The target was an archaeal TrmB family transcriptional regulator.

Target sequence: MEINFKKLEKVLAEVLESEAASKIYLTVYRKRGLKSKDIARLTKLHPSTVRNCLYELCRQRVLHRKKNEEAKVGKNPYVYFATPPDTLIKRYIKRLESELDQLARLAGAKIEIRFKEERGC

Starting binder: NKKKKKGRFFSYEVRVTIYDPNNPDSRMLLALIVQYIHLTAMQIFSIDDDDDEEQQEEIKKKKKKTKKKIKKMTKKLKKKKKKKKN

Computed backbone of the complex, before any changes:
Amino acid sequence: MEINFKKLEKVLAEVLESEAASKIYLTVYRKRGLKSKDIARLTKLHPSTVRNCLYELCRQRVLHRKKNEEAKVGKNPYVYFATPPDTLIKRYIKRLESELDQLARLAGAKIEIRFKEERGC
Amino acid sequence: NKKKKKGRFFSYEVRVTIYDPNNPDSRMLLALIVQYIHLTAMQIFSIDDDDDEEQQEEIKKKKKKTKKKIKKMTKKLKKKKKKKKN
Repeated sequence: MEINFKKLEKVLAEVLESEAASKIYLTVYRKRGLKSKDIARLTKLHPSTVRNCLYELCRQRVLHRKKNEEAKVGKNPYVYFATPPDTLIKRYIKRLESELDQLARLAGAKIEIRFKEERGC
Repeated sequence: NKKKKKGRFFSYEVRVTIYDPNNPDSRMLLALIVQYIHLTAMQIFSIDDDDDEEQQEEIKKKKKKTKKKIKKMTKKLKKKKKKKKN
């Protein structure tokens, strides 16, 4: 059974609050690590958009980067890697739980959302 | 109140503890919040399923409508609390 990446991209656009960020994230996730130039080439997004999104995605720990020591001298060749999408979805639901619990307290209630990890893909 | 659902990535439960069950203004807000959580979960669980893009658009519409209702009811409740404080 195939993962529907079109559906995942739409969900992650909501999770990340950015269609560009979702496209970049999924490109990095599917390729299992990419340099900034490859991300711009594959997504067909403007290099400045990619640079800004990569900075923000790393700051939010949606991506992380490692320096490739085999790269050409004088270049700054980070390779970007994706946090697993199930982790991103869990973070989103936990943030949503916190926001909705604050509203539930106005109504004299408490809300908890609990996850159990399934063994799977 | 417990409800379990399974997906490929995980299963989840929503637990609601009501401290003031006699507040009718709050029950509608709580129902909307629970509905929003379930709609969000339906979106997430559909990732594994290649079914029914029309159904996904319907869920998105309901979720947006539910969020608007939550915002409206929240404003009403905040107004009531400010009045009582003064």

All structures were computed, and every effect came from comparing predicted interfaces rather than from measurement.

## Variant 1

Once N22->M/Q43->I/I44->M was made, the binder was predicted to grip more tightly than its parent, the starting design. On the binder's first helix, M44 kept isoleucine's contacts with target I89 and I93 and added V11 and Y92, plausibly through its longer, flexible side chain. M22, in a loop, newly met target A107, while position 43 remained peripheral. The credit could not be divided, and all three were carried forward.

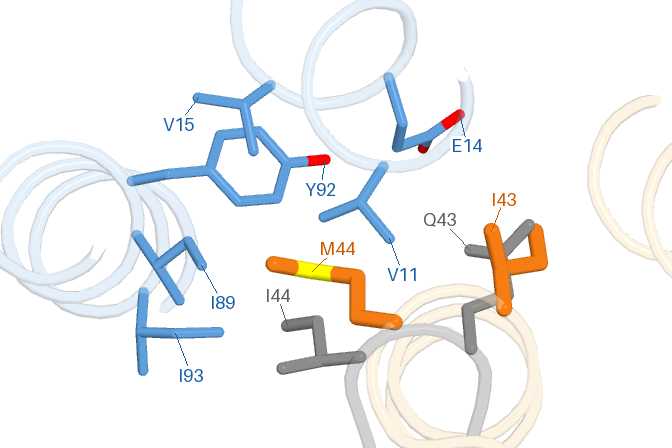
I44->M and Q43->I beside target V11, I89, Y92 and I93, with old side chains gray, new ones orange and target residues blue. Dashes in these pictures mark polar contacts in a single prediction; a bond that most other predictions lack is treated as absent in the text.

## Variant 2

Next came K5->T/S11->P, and predicted binding held. Binder position 5 made no lasting contact either way. Position 11, in the strand pairing with the target, kept a backbone hydrogen bond to target K116 even as proline, though binder F9 lost its bond to target E118. The parent stayed.

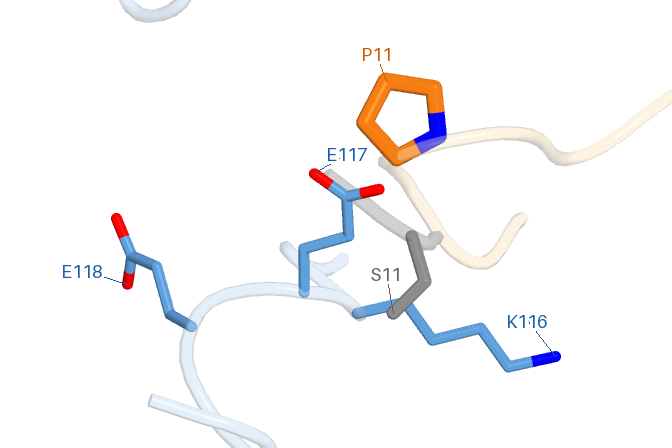
S11->P beside target K116, E117 and E118.

## Variant 3

Judged against the parent, S26->F/F45->I had a looser modelled hold and was dropped. Both sites lay on the first helix. F26 touched target A107, as serine had, but I45 lost phenylalanine's contacts with target I89 and F115. The shorter side chain probably could not reach that hydrophobic patch, although neither substitution was tested alone.

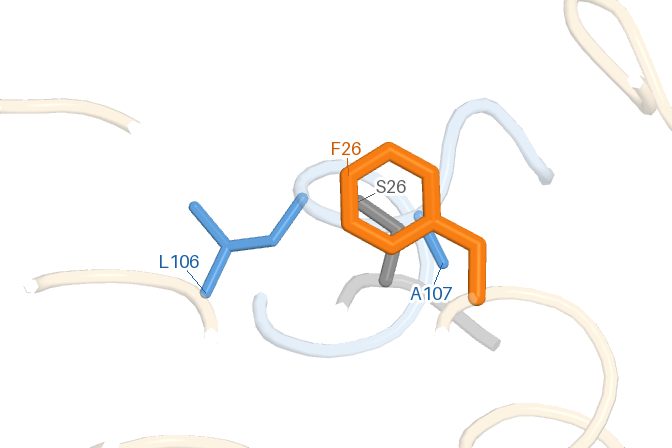
S26->F beside target L106 and A107.

## Variant 4

With V16->L/E53->M in place, the predicted grip was about the same. In the binder's strand, L16 settled against target I111, which valine had only grazed. On the second helix, M53 traded a salt bridge with target K10 for simple packing. Gain and loss may have cancelled, and neither substitution was kept.

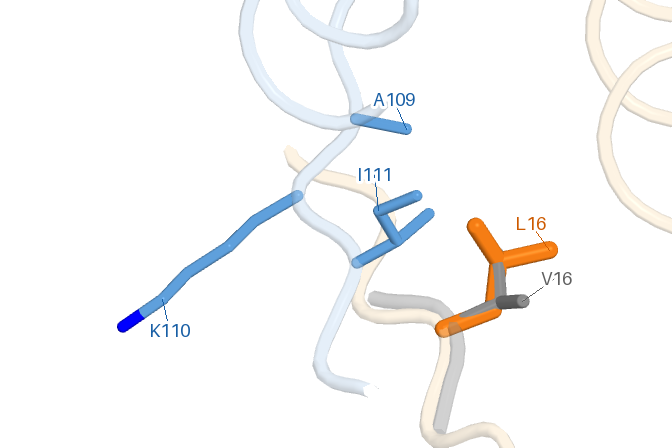
V16->L beside target A109, K110 and I111.

## Variant 5

For R15->Y/I33->Q, predicted binding worsened sharply, and the pair was discarded. Binder R15 had paired its backbone with target E112, while I33, on the first helix, had nestled among target L100, L103, A104 and I111. The variant could not be placed reliably, so its contacts were unknown. Polar glutamine in that greasy patch was a plausible cause.

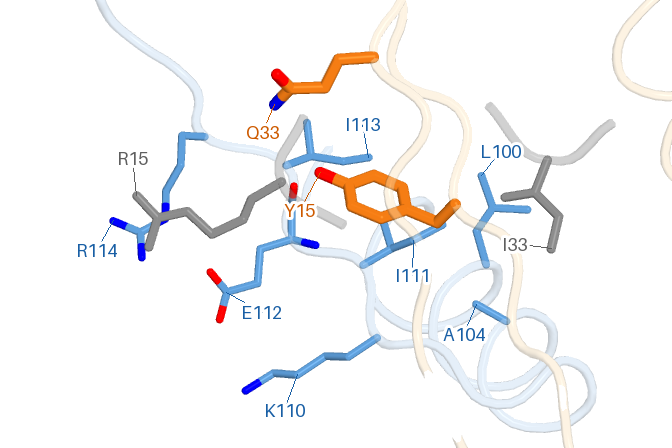
R15->Y and I33->Q, laid onto the parent's pose, beside target L100, A104, I111, E112 and R114.

## Variant 6

Relative to the parent, the computed hold of S11->H/Y12->S was neither firmer nor looser. Along the binder's strand, H11 preserved the backbone bond to target K116 and added a hydrogen bond to E118. S12 touched target F115, where tyrosine had skimmed R114. These additions brought no net benefit, and the parent remained.

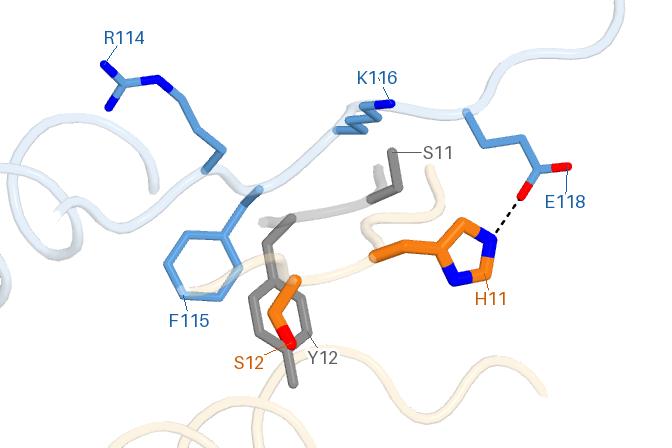
S11->H and Y12->S beside target R114, F115, K116 and E118.

## Variant 7

After D51->I/E53->D, the binder was expected to grip much as before, so the parent stood. Loop position 51 had no stable partner in either form. Binder D53, shorter than glutamate but still negative, maintained the salt bridge to target K10.

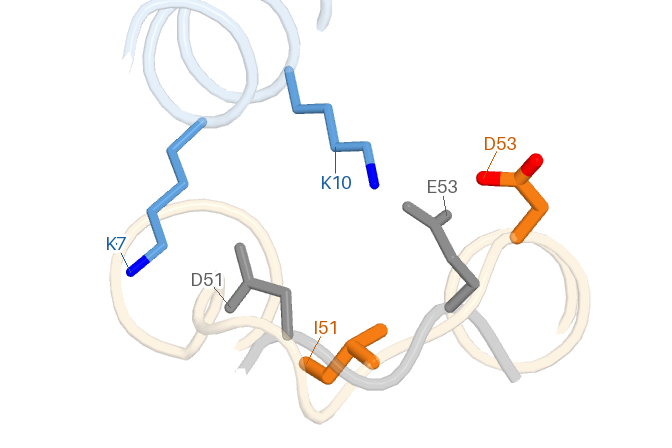
E53->D and D51->I beside target K7 and K10.

## Variant 8

The consequence of R15->F/I33->T was weaker predicted binding. Binder F15 retained the backbone bond to target E112 and lay against R114, removing a clash of like charges. T33 still reached target L100 and I111 but lost L103 and A104. The smaller, more polar threonine seemed the likelier culprit, and the pair was set aside.

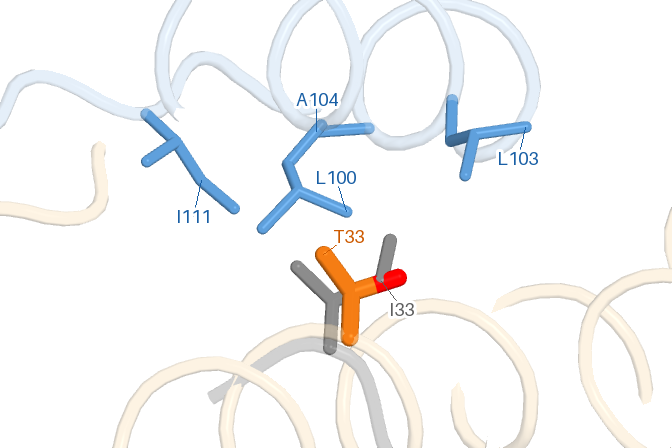
I33->T beside target L100, L103, A104 and I111.

## Variant 9

Compared with the parent, F9->N/L30->Y had a far looser predicted hold and was abandoned. In the binder's strand, N9 lost the backbone bond to target E118. On the first helix, Y30 gave up leucine's packing with target A109 and I111. Variant 2 had lost the same backbone bond harmlessly, hinting that tyrosine's bulk was the greater problem.

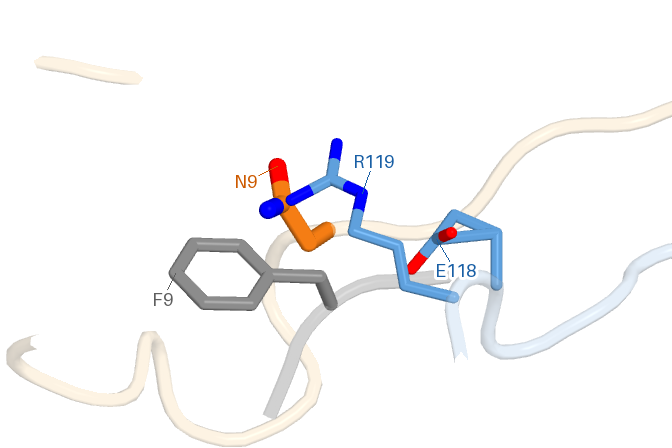
F9->N beside target E118 and R119.

## Variant 10

Once D48->F/L77->V was introduced, the modelled grip tightened. Binder D48, at the end of the first helix, had lacked a partner, whereas phenylalanine covered target M1 and I3. On the second helix, V77 rested against target L106, which leucine had only brushed. Either hydrophobic contact could have helped, and this variant became the parent.

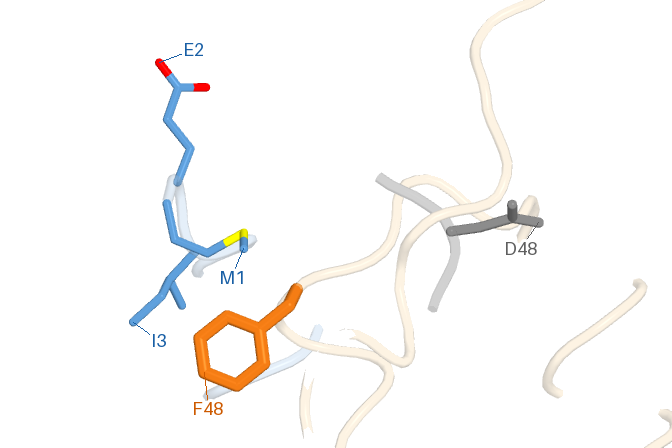
D48->F beside target M1, E2 and I3, with the old binder laid onto the new pose.

## Variant 11

With F10->I/K63->R, predicted binding improved, and both were carried forward. In the binder's strand, F10 had scarcely met target E118, whereas I10 packed against K90, whose long carbon chain can suit a hydrophobic neighbor. On the second helix, R63 preserved lysine's salt bridge with target E14. These modest changes did not reveal which substitution mattered.

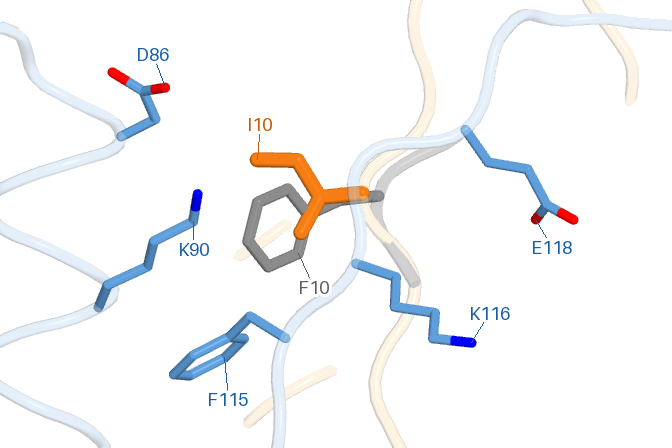
F10->I beside target D86, K90, F115 and E118.

## Variant 12

Set against the parent, F9->Y/V14->I/I47->L held more loosely in the prediction and was not kept. Binder Y9 lost the backbone bond to target E118, and position 14 stayed marginal. On the first helix, L47 retained target K7, L8 and V11 but lost I3, I89 and a backbone bond to N4. No single loss could be blamed.

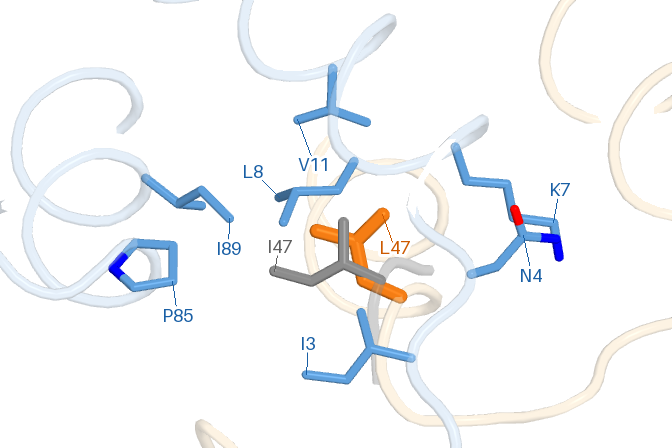
I47->L beside target I3, N4, K7, L8, V11 and I89.

## Variant 13

After M44->F/I70->R, the expected grip was much weaker, and the parent stayed. Binder F44 kept most of methionine's partners but lost target E14, while nearby I47 lost target I3 and V11. R70, on the second helix, lost isoleucine's faint contact with target L103. A rigid ring may have displaced its neighbors, or a charge may have been unwelcome near that leucine.

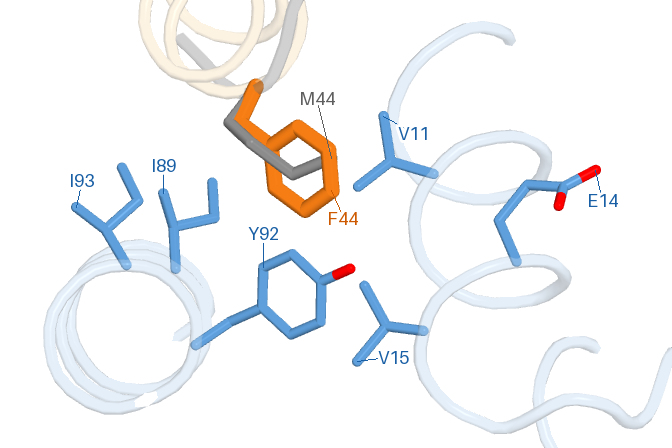
M44->F beside target V11, E14, V15, I89 and Y92.

## Variant 14

For Y19->W/I70->M, computed binding held steady. In the binder's loop, W19 reproduced tyrosine's backbone bond to target G108 and its packing along G108, A109 and K110. M70 only skimmed target L100 and L103. The larger ring found no new partner, and the parent was retained.

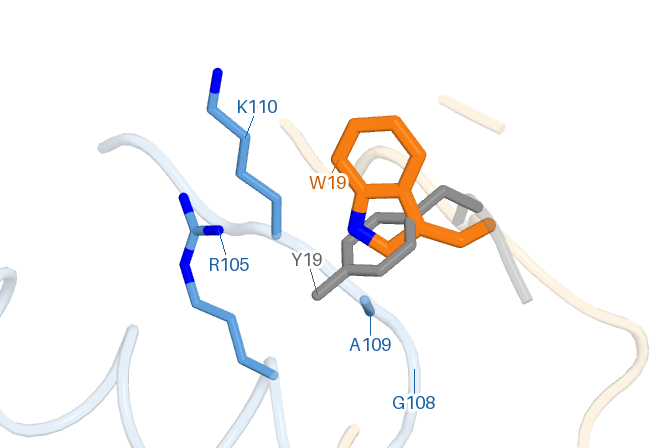
Y19->W beside target G108, A109 and K110.

## Variant 15

Judged against the parent, R8->G/R15->Y/I47->P had an equivalent predicted hold and was not adopted. Binder G8 gave up a salt bridge to target E117. Y15 kept the backbone bond to target E112, pointing to I33->Q as the trouble in variant 5. P47 lost target I3 and I89, as leucine had, so those losses alone probably did not explain variant 12. It did keep the backbone bond to target N4.

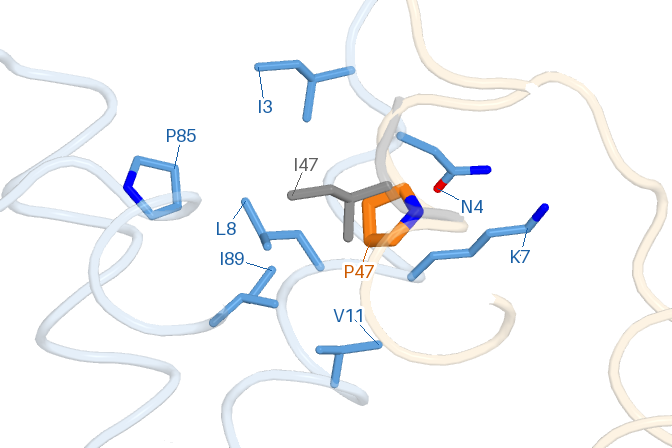
I47->P beside target I3, N4, K7, L8, V11 and I89.

## Variant 16

Once K4->R/F45->Y was made, the predicted grip was essentially unchanged, and the parent stood. Binder loop position 4 lost only a fleeting contact with target C121. Y45 lost target F115 but still covered I89 and I93, suggesting that a ring preserved packing that isoleucine could not.

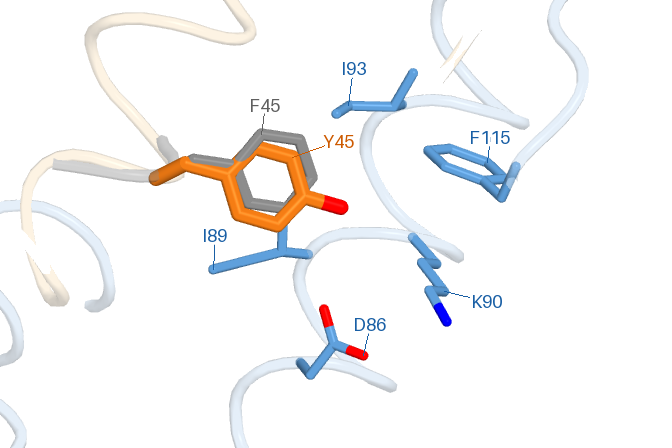
F45->Y beside target I89, I93 and F115.

## What the predictions favored

The best design was variant 11, carrying F10->I/N22->M/Q43->I/I44->M/D48->F/K63->R/L77->V. Its interface was confidently modelled, and its predicted binding was far better than the starting design's.

Final binder: NKKKKKGRFISYEVRVTIYDPMNPDSRMLLALIVQYIHLTAMIMFSIFDDDDEEQQEEIKKKRKKTKKKIKKMTKKVKKKKKKKKN

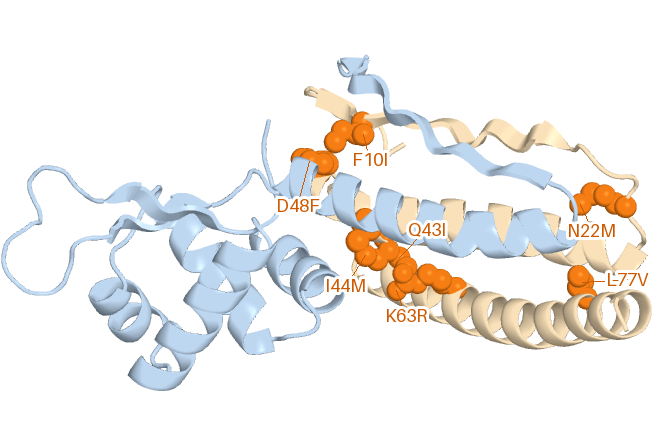
The final complex, with the target pale blue, the binder pale orange and side chains differing from the start as orange spheres.

The predictions favored a binder strand paired along the target's C-terminal strand through positions 11, 13, 15 and 17, with Y19 continuing the pairing. These were backbone bonds, and positions 11 and 15 accepted varied side chains.

Side chains appeared to matter most on the binder's first helix. The favored arrangement put leucine at 30 against target A109, isoleucine at 33 against L100, L103 and A104, methionine at 44 between V11 and I89, and an aromatic ring at 45 over I89 and I93. Binder I47 and F48 covered the target's N-terminal region, with support elsewhere from M22 on target A107, I10 on K90, V77 on L106 and a positive residue at 63 facing E14.

Although each was tested alongside another substitution, the choices the predictions argued against were polar residues at binder position 33, bulky rings at 30 or 44, and losing the ring at 45.